Target, a resolvase HTH domain-containing protein from an uncultured Gammaproteobacteria bacterium: MDEIKQLKKQTKLMRKKRYYKSKLEPKRSKLLLMHSKGASIAEIQRWLLSERIKVNYSTVYRFIKG

Starting antibody Fv, numbered sequentially along each chain: VH: QVQLQESGPGLVKPSETLSLTCTVSGGSINDDLYEYTWIRQSPGKGLEWIGHIDANEDTTYNPSLKSRLTISIDTSKTQFSLKLSSVTAADTAIYYCVRINLRLESDIWGQGTMVTVSS VL: DIQMTQSPSSLSASVGDRVTITCQASQDIIINLNWYQQKPGKAPKLLIYDRSRLQTGVPSRFSGSGSGTDFTFTISSLQPEDIATYFCQHSQRGIWAFGGGTKVEIK

In silico complex, binder last:
Amino acid sequence: MDEIKQLKKQTKLMRKKRYYKSKLEPKRSKLLLMHSKGASIAEIQRWLLSERIKVNYSTVYRFIKG
Amino acid sequence: QVQLQESGPGLVKPSETLSLTCTVSGGSINDDLYEYTWIRQSPGKGLEWIGHIDANEDTTYNPSLKSRLTISIDTSKTQFSLKLSSVTAADTAIYYCVRINLRLESDIWGQGTMVTVSS
Amino acid sequence: DIQMTQSPSSLSASVGDRVTITCQASQDIIINLNWYQQKPGKAPKLLIYDRSRLQTGVPSRFSGSGSGTDFTFTISSLQPEDIATYFCQHSQRGIWAFGGGTKVEIK
Repeated sequence: MDEIKQLKKQTKLMRKKRYYKSKLEPKRSKLLLMHSKGASIAEIQRWLLSERIKVNYSTVYRFIKG
Repeated sequence: QVQLQESGPGLVKPSETLSLTCTVSGGSINDDLYEYTWIRQSPGKGLEWIGHIDANEDTTYNPSLKSRLTISIDTSKTQFSLKLSSVTAADTAIYYCVRINLRLESDIWGQGTMVTVSS
Repeated sequence: DIQMTQSPSSLSASVGDRVTITCQASQDIIINLNWYQQKPGKAPKLLIYDRSRLQTGVPSRFSGSGSGTDFTFTISSLQPEDIATYFCQHSQRGIWAFGGGTKVEIK
């Protein structure tokens, strides 16, 4: 059923967006400040990993600069 | 060398759907680090961002166009596309497709294609 | 939506002159401001990203500065090949906005 495949795809995308919001949004001000003071997206990604938050480079990029 | 080429009708009648395809050659389009973008430019309005899509089919649309706009990607054909419904003369512009590499902060632009909305 | 107000809309300067273009955002965008160059008949080309970082291959006479809401693009010594229209650009939450452009001509 093609309709079911589309519904499952929408559910996966919505869960991805909620996860990133719950993990990154509380840190938004700090992440933006780090970037404005010269931290690269890669350095911010590594800092997030040290805080036990594993997110892809593109996710960090879109959160900071997107 | 990666190249982008826009294709589609240059003339579209008012109230119909504008449909454009961007063909990406010389590289893949299924890398998470790329975003695929449509931008248009008119003499009176300058540069206007239309929307983005990525290889996971995540889209972001310009709110002013969102109700009429669909962007899609076909990774098997190395293409992404634009459909804009219910066009008016205000949609007359040069349309560019763009691939953005998020890691390198680099972009590759197509040459642009002129689309005129006229009876 | 964040609006980008770019000024002037056009300018004429002599070869060797310092050229300054300003861009003002309707909200604080910190340093998330890019500059594009578009020569006649060509697609835009990214020159500067994140306020002040030069894209690969861009001559050092181009620079960007500012923060918050007020941003400046400078050509330290205008060259004939710099005749173009320049645009500022910002993105917020995936939504892009361009300034109206500044057409730069040689006297």

All structures and binding effects here are predicted from modelled interfaces, not measured.

## Variant 1

Problem: Heavy-chain E105, in CDR-H3, hydrogen-bonds to and rests against target Y61 and forms a salt bridge with target K65. With the starting design as template, should E105N be kept or cut, or is it indifferent?

Solution: Cut; predicted binding worsens. No reliable pose emerges. Asparagine is shorter and neutral, so the lost reach and charge may both matter.

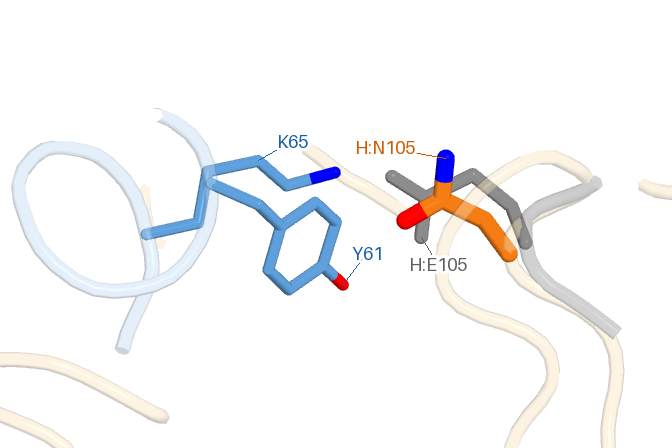
Heavy-chain E105N overlaid on the template's pose by target Y61 and K65, with the old side chain gray, the new orange and the target blue. Only one of the repeated predictions is pictured each time, with dashes for its possible hydrogen bonds; some don't hold up in repeat predictions, and the text doesn't count them.

## Variant 2

Problem: Heavy-chain E35 lies against target R62 and pairs with its charge, while light-chain D50 pairs with target K65. Does heavy-chain E35Y/light-chain D50N retain, exceed or fall short of the template's predicted binding?

Solution: It falls short, with no dependable pose. Both mutations remove an acid facing a basic residue, so either could be responsible.

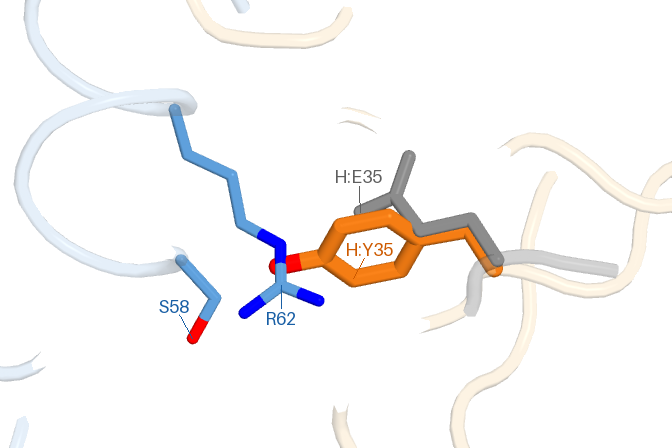
Heavy-chain E35Y overlaid on the template's pose by target S58 and R62.

## Variant 3

Problem: Heavy-chain A55, in CDR-H2, makes no lasting target contact. Is there any binding benefit from A55S?

Solution: Neither benefit nor harm is predicted. Serine also stays clear of the target, probably leaving its hydroxyl nothing to gain. A55 remains.

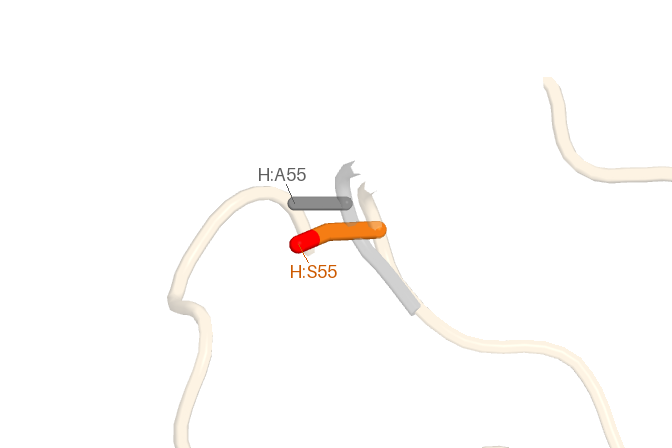
Heavy-chain A55S, with no target residue close enough to draw.

## Variant 4

Problem: Heavy-chain E35 pairs with target R62, and light-chain N32, in CDR-L1, hydrogen-bonds to the backbone of target K65. What is the call on heavy-chain E35D/light-chain N32F?

Solution: Keep; predicted binding improves greatly, and this becomes the template. D35 preserves the salt bridge, while F32 settles against target L32, H35 and S36. Heavy-chain Y34, D54 and L102 gain contacts with R62, although light-chain R93 loses its backbone bond to target G66. Covering a partly nonpolar helix face with a ring plausibly helps, but the mutations' shares cannot be separated.

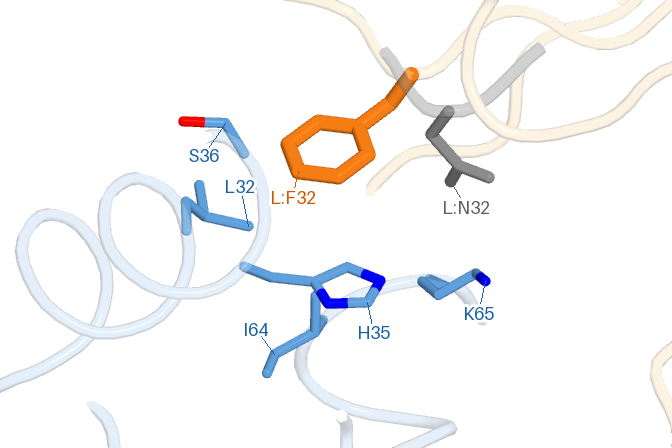
Light-chain N32F by target L32, H35, S36, I64 and K65.

## Variant 5

Problem: Heavy-chain Y34 hydrogen-bonds through its backbone to target R62, and light-chain framework residue Y49 grazes target K65. How does heavy-chain Y34F/light-chain Y49F compare with the template?

Solution: It retains about the same predicted binding and is not adopted. F34 only brushes R62, and F49 still grazes K65. Neither hydroxyl appears important.

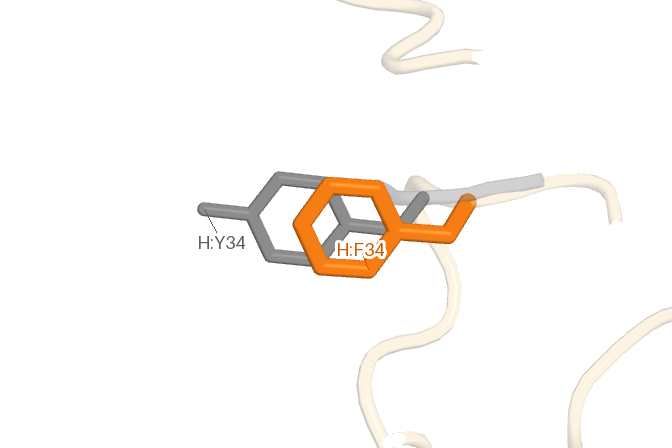
Heavy-chain Y34F, with no target residue near enough to show.

## Variant 6

Problem: Heavy-chain L102, in CDR-H3, nestles against target S58, Y61 and R62. Does L102F bring any benefit?

Solution: None; it is a large predicted liability. The model finds no convincing pose. A rigid ring may fit poorly where branched leucine sits, despite being similarly hydrophobic.

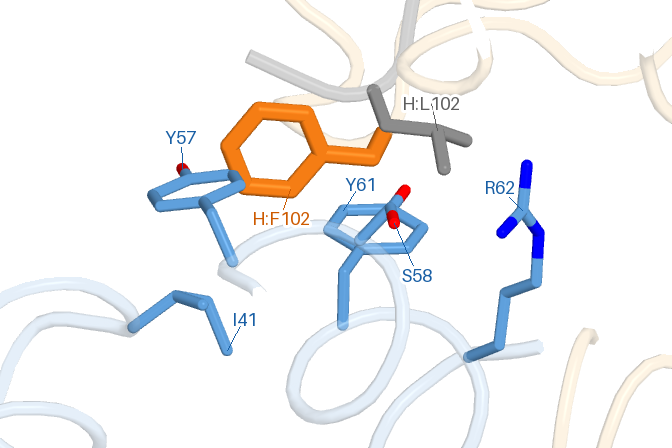
Heavy-chain L102F overlaid on the template's pose among target I41, Y57, S58, Y61 and R62.

## Variant 7

Problem: Heavy-chain D35 pairs with target R62. Light-chain R93, in CDR-L3, forms a salt bridge with target E25 and lies against the like-charged target R28. Is heavy-chain D35N/light-chain R93P a keep, a cut or indifferent?

Solution: Cut; predicted binding worsens sharply, and the pose is uncertain. Both mutations remove charges used in salt bridges, and proline also constrains the loop. Any of these could contribute.

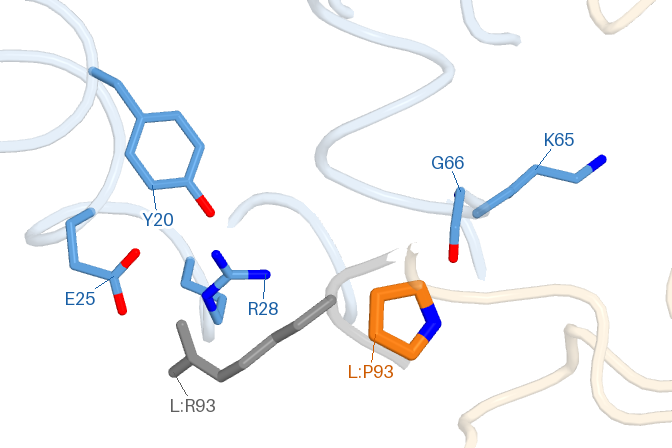
Light-chain R93P overlaid on the template's pose by target Y20, E25, R28, K65 and G66.

## Variant 8

Problem: Light-chain G94 makes a backbone-to-backbone hydrogen bond with target G66. Does G94P retain, exceed or fall short of the template's predicted binding?

Solution: It falls far short, without a trustworthy pose. Proline lacks an amide hydrogen and cannot adopt many of glycine's conformations, so it probably distorts this turn.

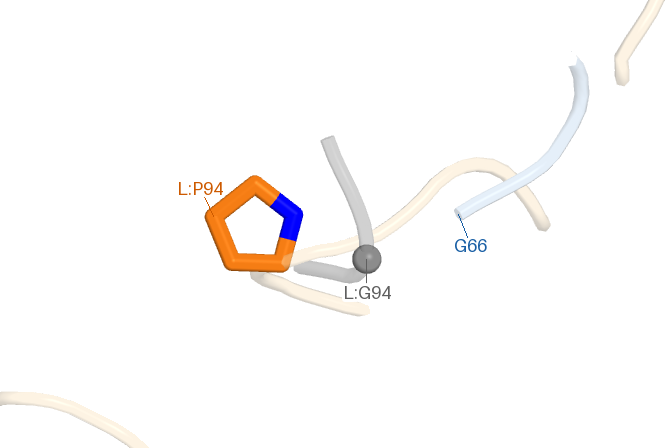
Light-chain G94P by target G66.

## Variant 9

Problem: Heavy-chain R103 rests on target Y57, while light-chain Y49 skims target K65. Is anything gained from heavy-chain R103K/light-chain Y49H?

Solution: No; a large loss is predicted, with no settled pose. Lysine keeps the charge but lacks arginine's flat guanidinium group, which suits aromatic neighbours. The histidine could also be responsible.

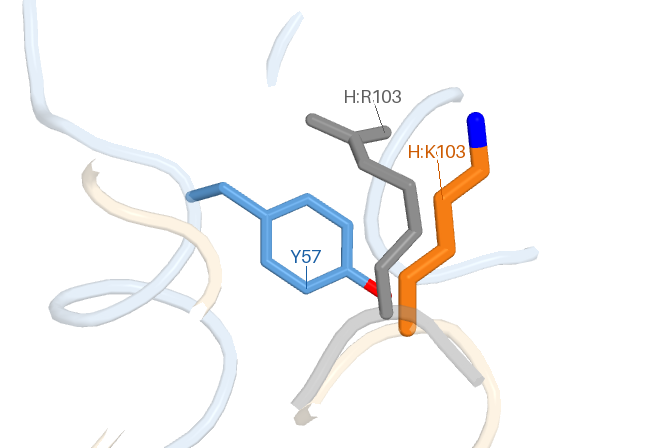
Heavy-chain R103K by target Y57.

## Variant 10

Problem: Light-chain I30, in CDR-L1, touches target L32. What is the call on I30L?

Solution: Keep; predicted binding improves, giving a new template. L30 holds on to target L32 and also reaches target S36. Moving the branch farther from the backbone seems to fit this helix face better.

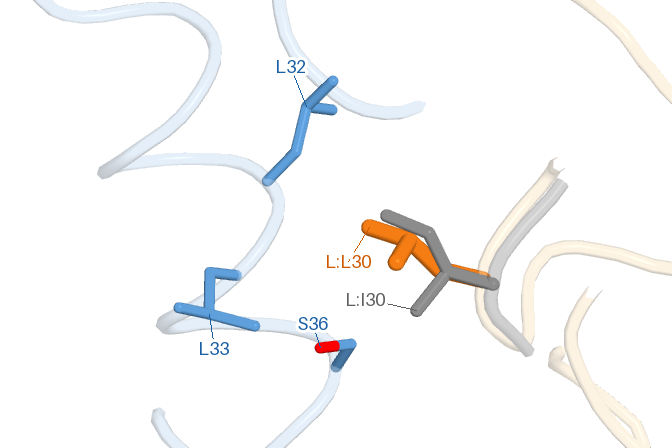
Light-chain I30L by target L32, L33 and S36.

## Variant 11

Problem: Heavy-chain D32 hydrogen-bonds to target S58 and holds target R62 through its backbone and its charge. Light-chain I95 just brushes target G66. Where does heavy-chain D32Q/light-chain I95V stand against the template?

Solution: It falls far short in predicted binding. Q32 merely grazes S58, and heavy-chain Y34, D54 and D58 lose contacts with target R62, K16 and L13, respectively. V95 still brushes G66, whose backbone gains a bond from light-chain W96. Losing the aspartate is the likelier cause, though it is not tested alone.

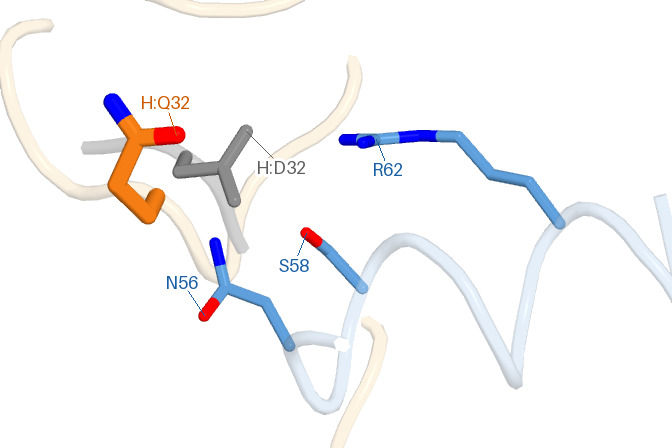
Heavy-chain D32Q by target N56, S58 and R62.

## Variant 12

Problem: Heavy-chain D54 forms salt bridges with target K16 and R62, and light-chain L30 covers target L32 and S36. Does heavy-chain D54E/light-chain L30Q offer any benefit?

Solution: None; it is a major predicted liability. E54 keeps R62 and bonds to target S58 but loses K16, while Q30 has no stable contact. Heavy-chain H52 gains a hold on R62 as heavy-chain D32 and Y34 lose hydrogen bonds. The longer acid may disturb this network, and polar glutamine probably suits the leucine patch poorly.

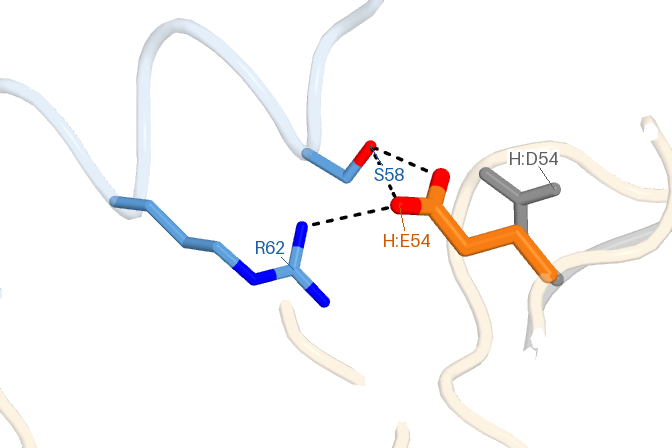
Heavy-chain D54E by target S58 and R62, with the template overlaid on the variant's pose.

## Variant 13

Problem: Heavy-chain L102 sits against target S58, Y61 and R62, and light-chain R93 against target E25 and R28. Should heavy-chain L102D/light-chain R93K be kept, cut or regarded as indifferent?

Solution: Cut; predicted binding drops steeply, and no credible pose appears. Aspartate may be costly to bury in leucine's place, even beside an arginine. The lysine's effect is not isolated.

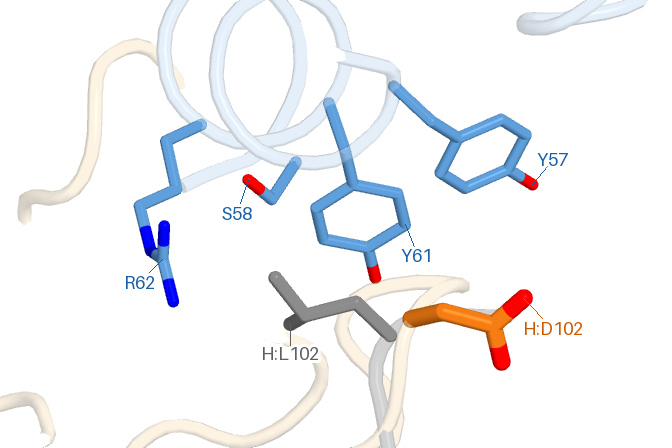
Heavy-chain L102D overlaid on the template's pose by target Y57, S58, Y61 and R62.

## Variant 14

Problem: Heavy-chain D54 pairs with target K16 and R62, whereas heavy-chain D107 has no regular target contact. Does D54G/D107T retain, exceed or fall short of the template's predicted binding?

Solution: It exceeds it and becomes the template. Neither new residue steadily touches the target, and heavy-chain D58 switches its salt bridge from target K16 to K17. These contacts do not readily explain the gain, but the acid at position 54 appears dispensable here.

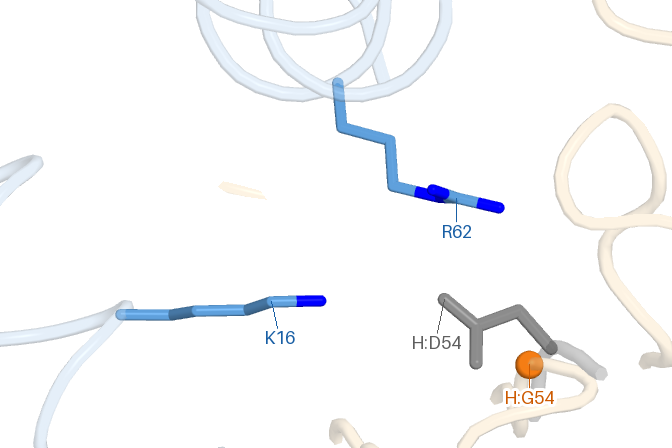
Heavy-chain D54G by target K16 and R62.

## Variant 15

Problem: Heavy-chain L102 contacts target S58, Y61 and R62, while light-chain I95 now has no consistent contact. Is there any benefit from heavy-chain L102G/light-chain I95R?

Solution: None; predicted binding is far weaker and the pose unresolved. Glycine probably leaves a gap and loosens CDR-H3, though the added arginine may also hurt.

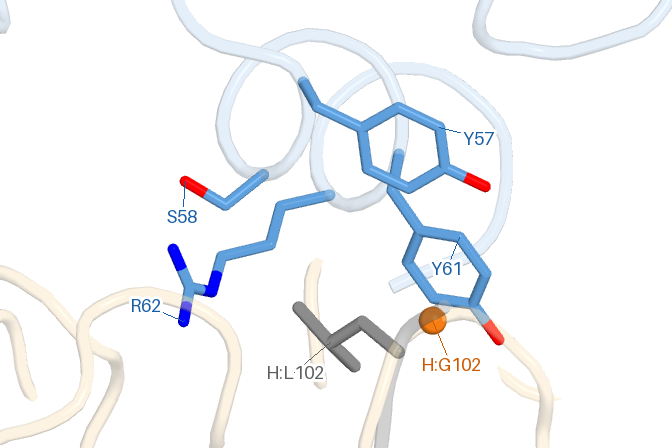
Heavy-chain L102G overlaid on the template's pose by target Y57, S58, Y61 and R62.

## Variant 16

Problem: Heavy-chain E57 hydrogen-bonds to target Q6 and pairs with target K9. Light-chain R93 pairs with target E25 and leans on target R28. What is the call on heavy-chain E57Q/light-chain R93G?

Solution: Cut; predicted binding worsens greatly. Q57 only skims K9, and G93 trades its side-chain contacts for a backbone bond to target I64. Heavy-chain Y34 and L102 lose contact with target R62, and heavy-chain D58 with target L13. Removing salt bridges from both chains plausibly loosens the whole interface.

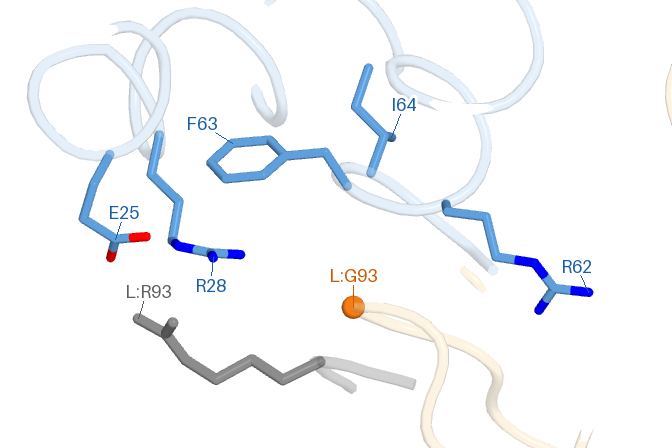
Light-chain R93G by target E25, R28, R62, F63 and I64.

## Variant 17

Problem: Light-chain F32 lies against target L32, H35, S36, I64 and K65. How does F32D compare with the template?

Solution: It falls far short in predicted binding. D32 hydrogen-bonds to H35 and forms a salt bridge with K65, but gives up L32, S36 and I64. Light-chain L30 also leaves target L32. New polar bonds apparently cannot replace the ring's broad nonpolar coverage.

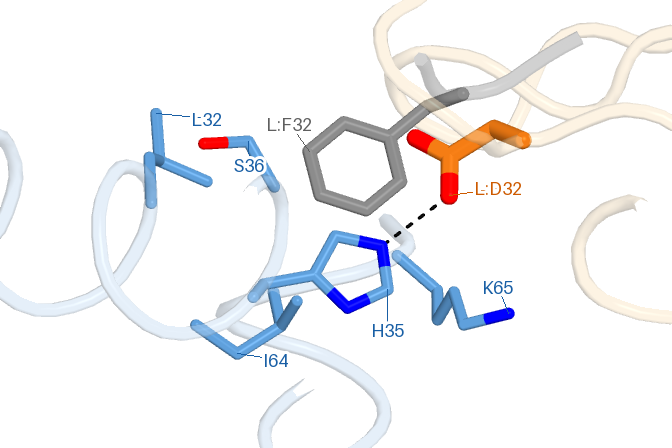
Light-chain F32D by target L32, H35, S36, I64 and K65.

## Variant 18

Problem: Heavy-chain L102 fits against target S58, Y61 and R62. Does L102Y bring any binding benefit?

Solution: None; it is a severe predicted liability. Y102 touches Y61 and R62 but loses S58, which heavy-chain L33 picks up. Heavy-chain R103 slips off target Y57, and light-chain D50 no longer lies snugly against target K65. The site seems to favor leucine's particular size and shape.

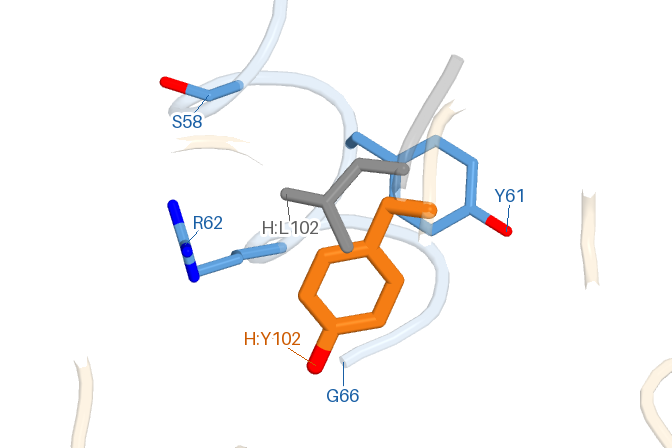
Heavy-chain L102Y by target S58, Y61, R62 and G66.

## What the target wants

The best design is variant 14, carrying heavy-chain E35D/D54G/D107T and light-chain I30L/N32F. Its predicted binding is far better than the start's, and its modelled interface is moderately confident.

Final sequence: VH: QVQLQESGPGLVKPSETLSLTCTVSGGSINDDLYDYTWIRQSPGKGLEWIGHIGANEDTTYNPSLKSRLTISIDTSKTQFSLKLSSVTAADTAIYYCVRINLRLESTIWGQGTMVTVSS VL: DIQMTQSPSSLSASVGDRVTITCQASQDILIFLNWYQQKPGKAPKLLIYDRSRLQTGVPSRFSGSGSGTDFTFTISSLQPEDIATYFCQHSQRGIWAFGGGTKVEIK

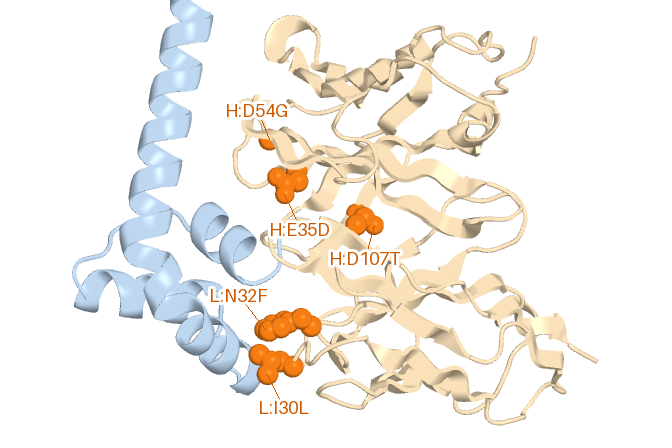
The final complex, with the target pale blue, the binder pale orange and side chains differing from the start as orange spheres.

The predictions favor leucine at heavy-chain 102, against target S58, Y61 and R62, and nonpolar cover for the target helix around L32, H35 and S36, supplied by light-chain L30 and F32.

Around these contacts, they favor acids facing the target's basic residues, most clearly heavy-chain E105 at K65. Heavy-chain D32 at S58, D35 at R62 and E57 at K9 also look worth keeping, as does light-chain D50 at K65. So do heavy-chain R103 on target Y57 and light-chain R93 at target E25. Apart from E105, these polar residues are changed only alongside other mutations, so their individual importance is less certain.

The predictions argue against aromatic rings at heavy-chain 102, and probably against charged or tiny residues there. They also disfavor proline in place of light-chain G94 and trading the light-chain F32 ring for an acid, even when it makes a new salt bridge.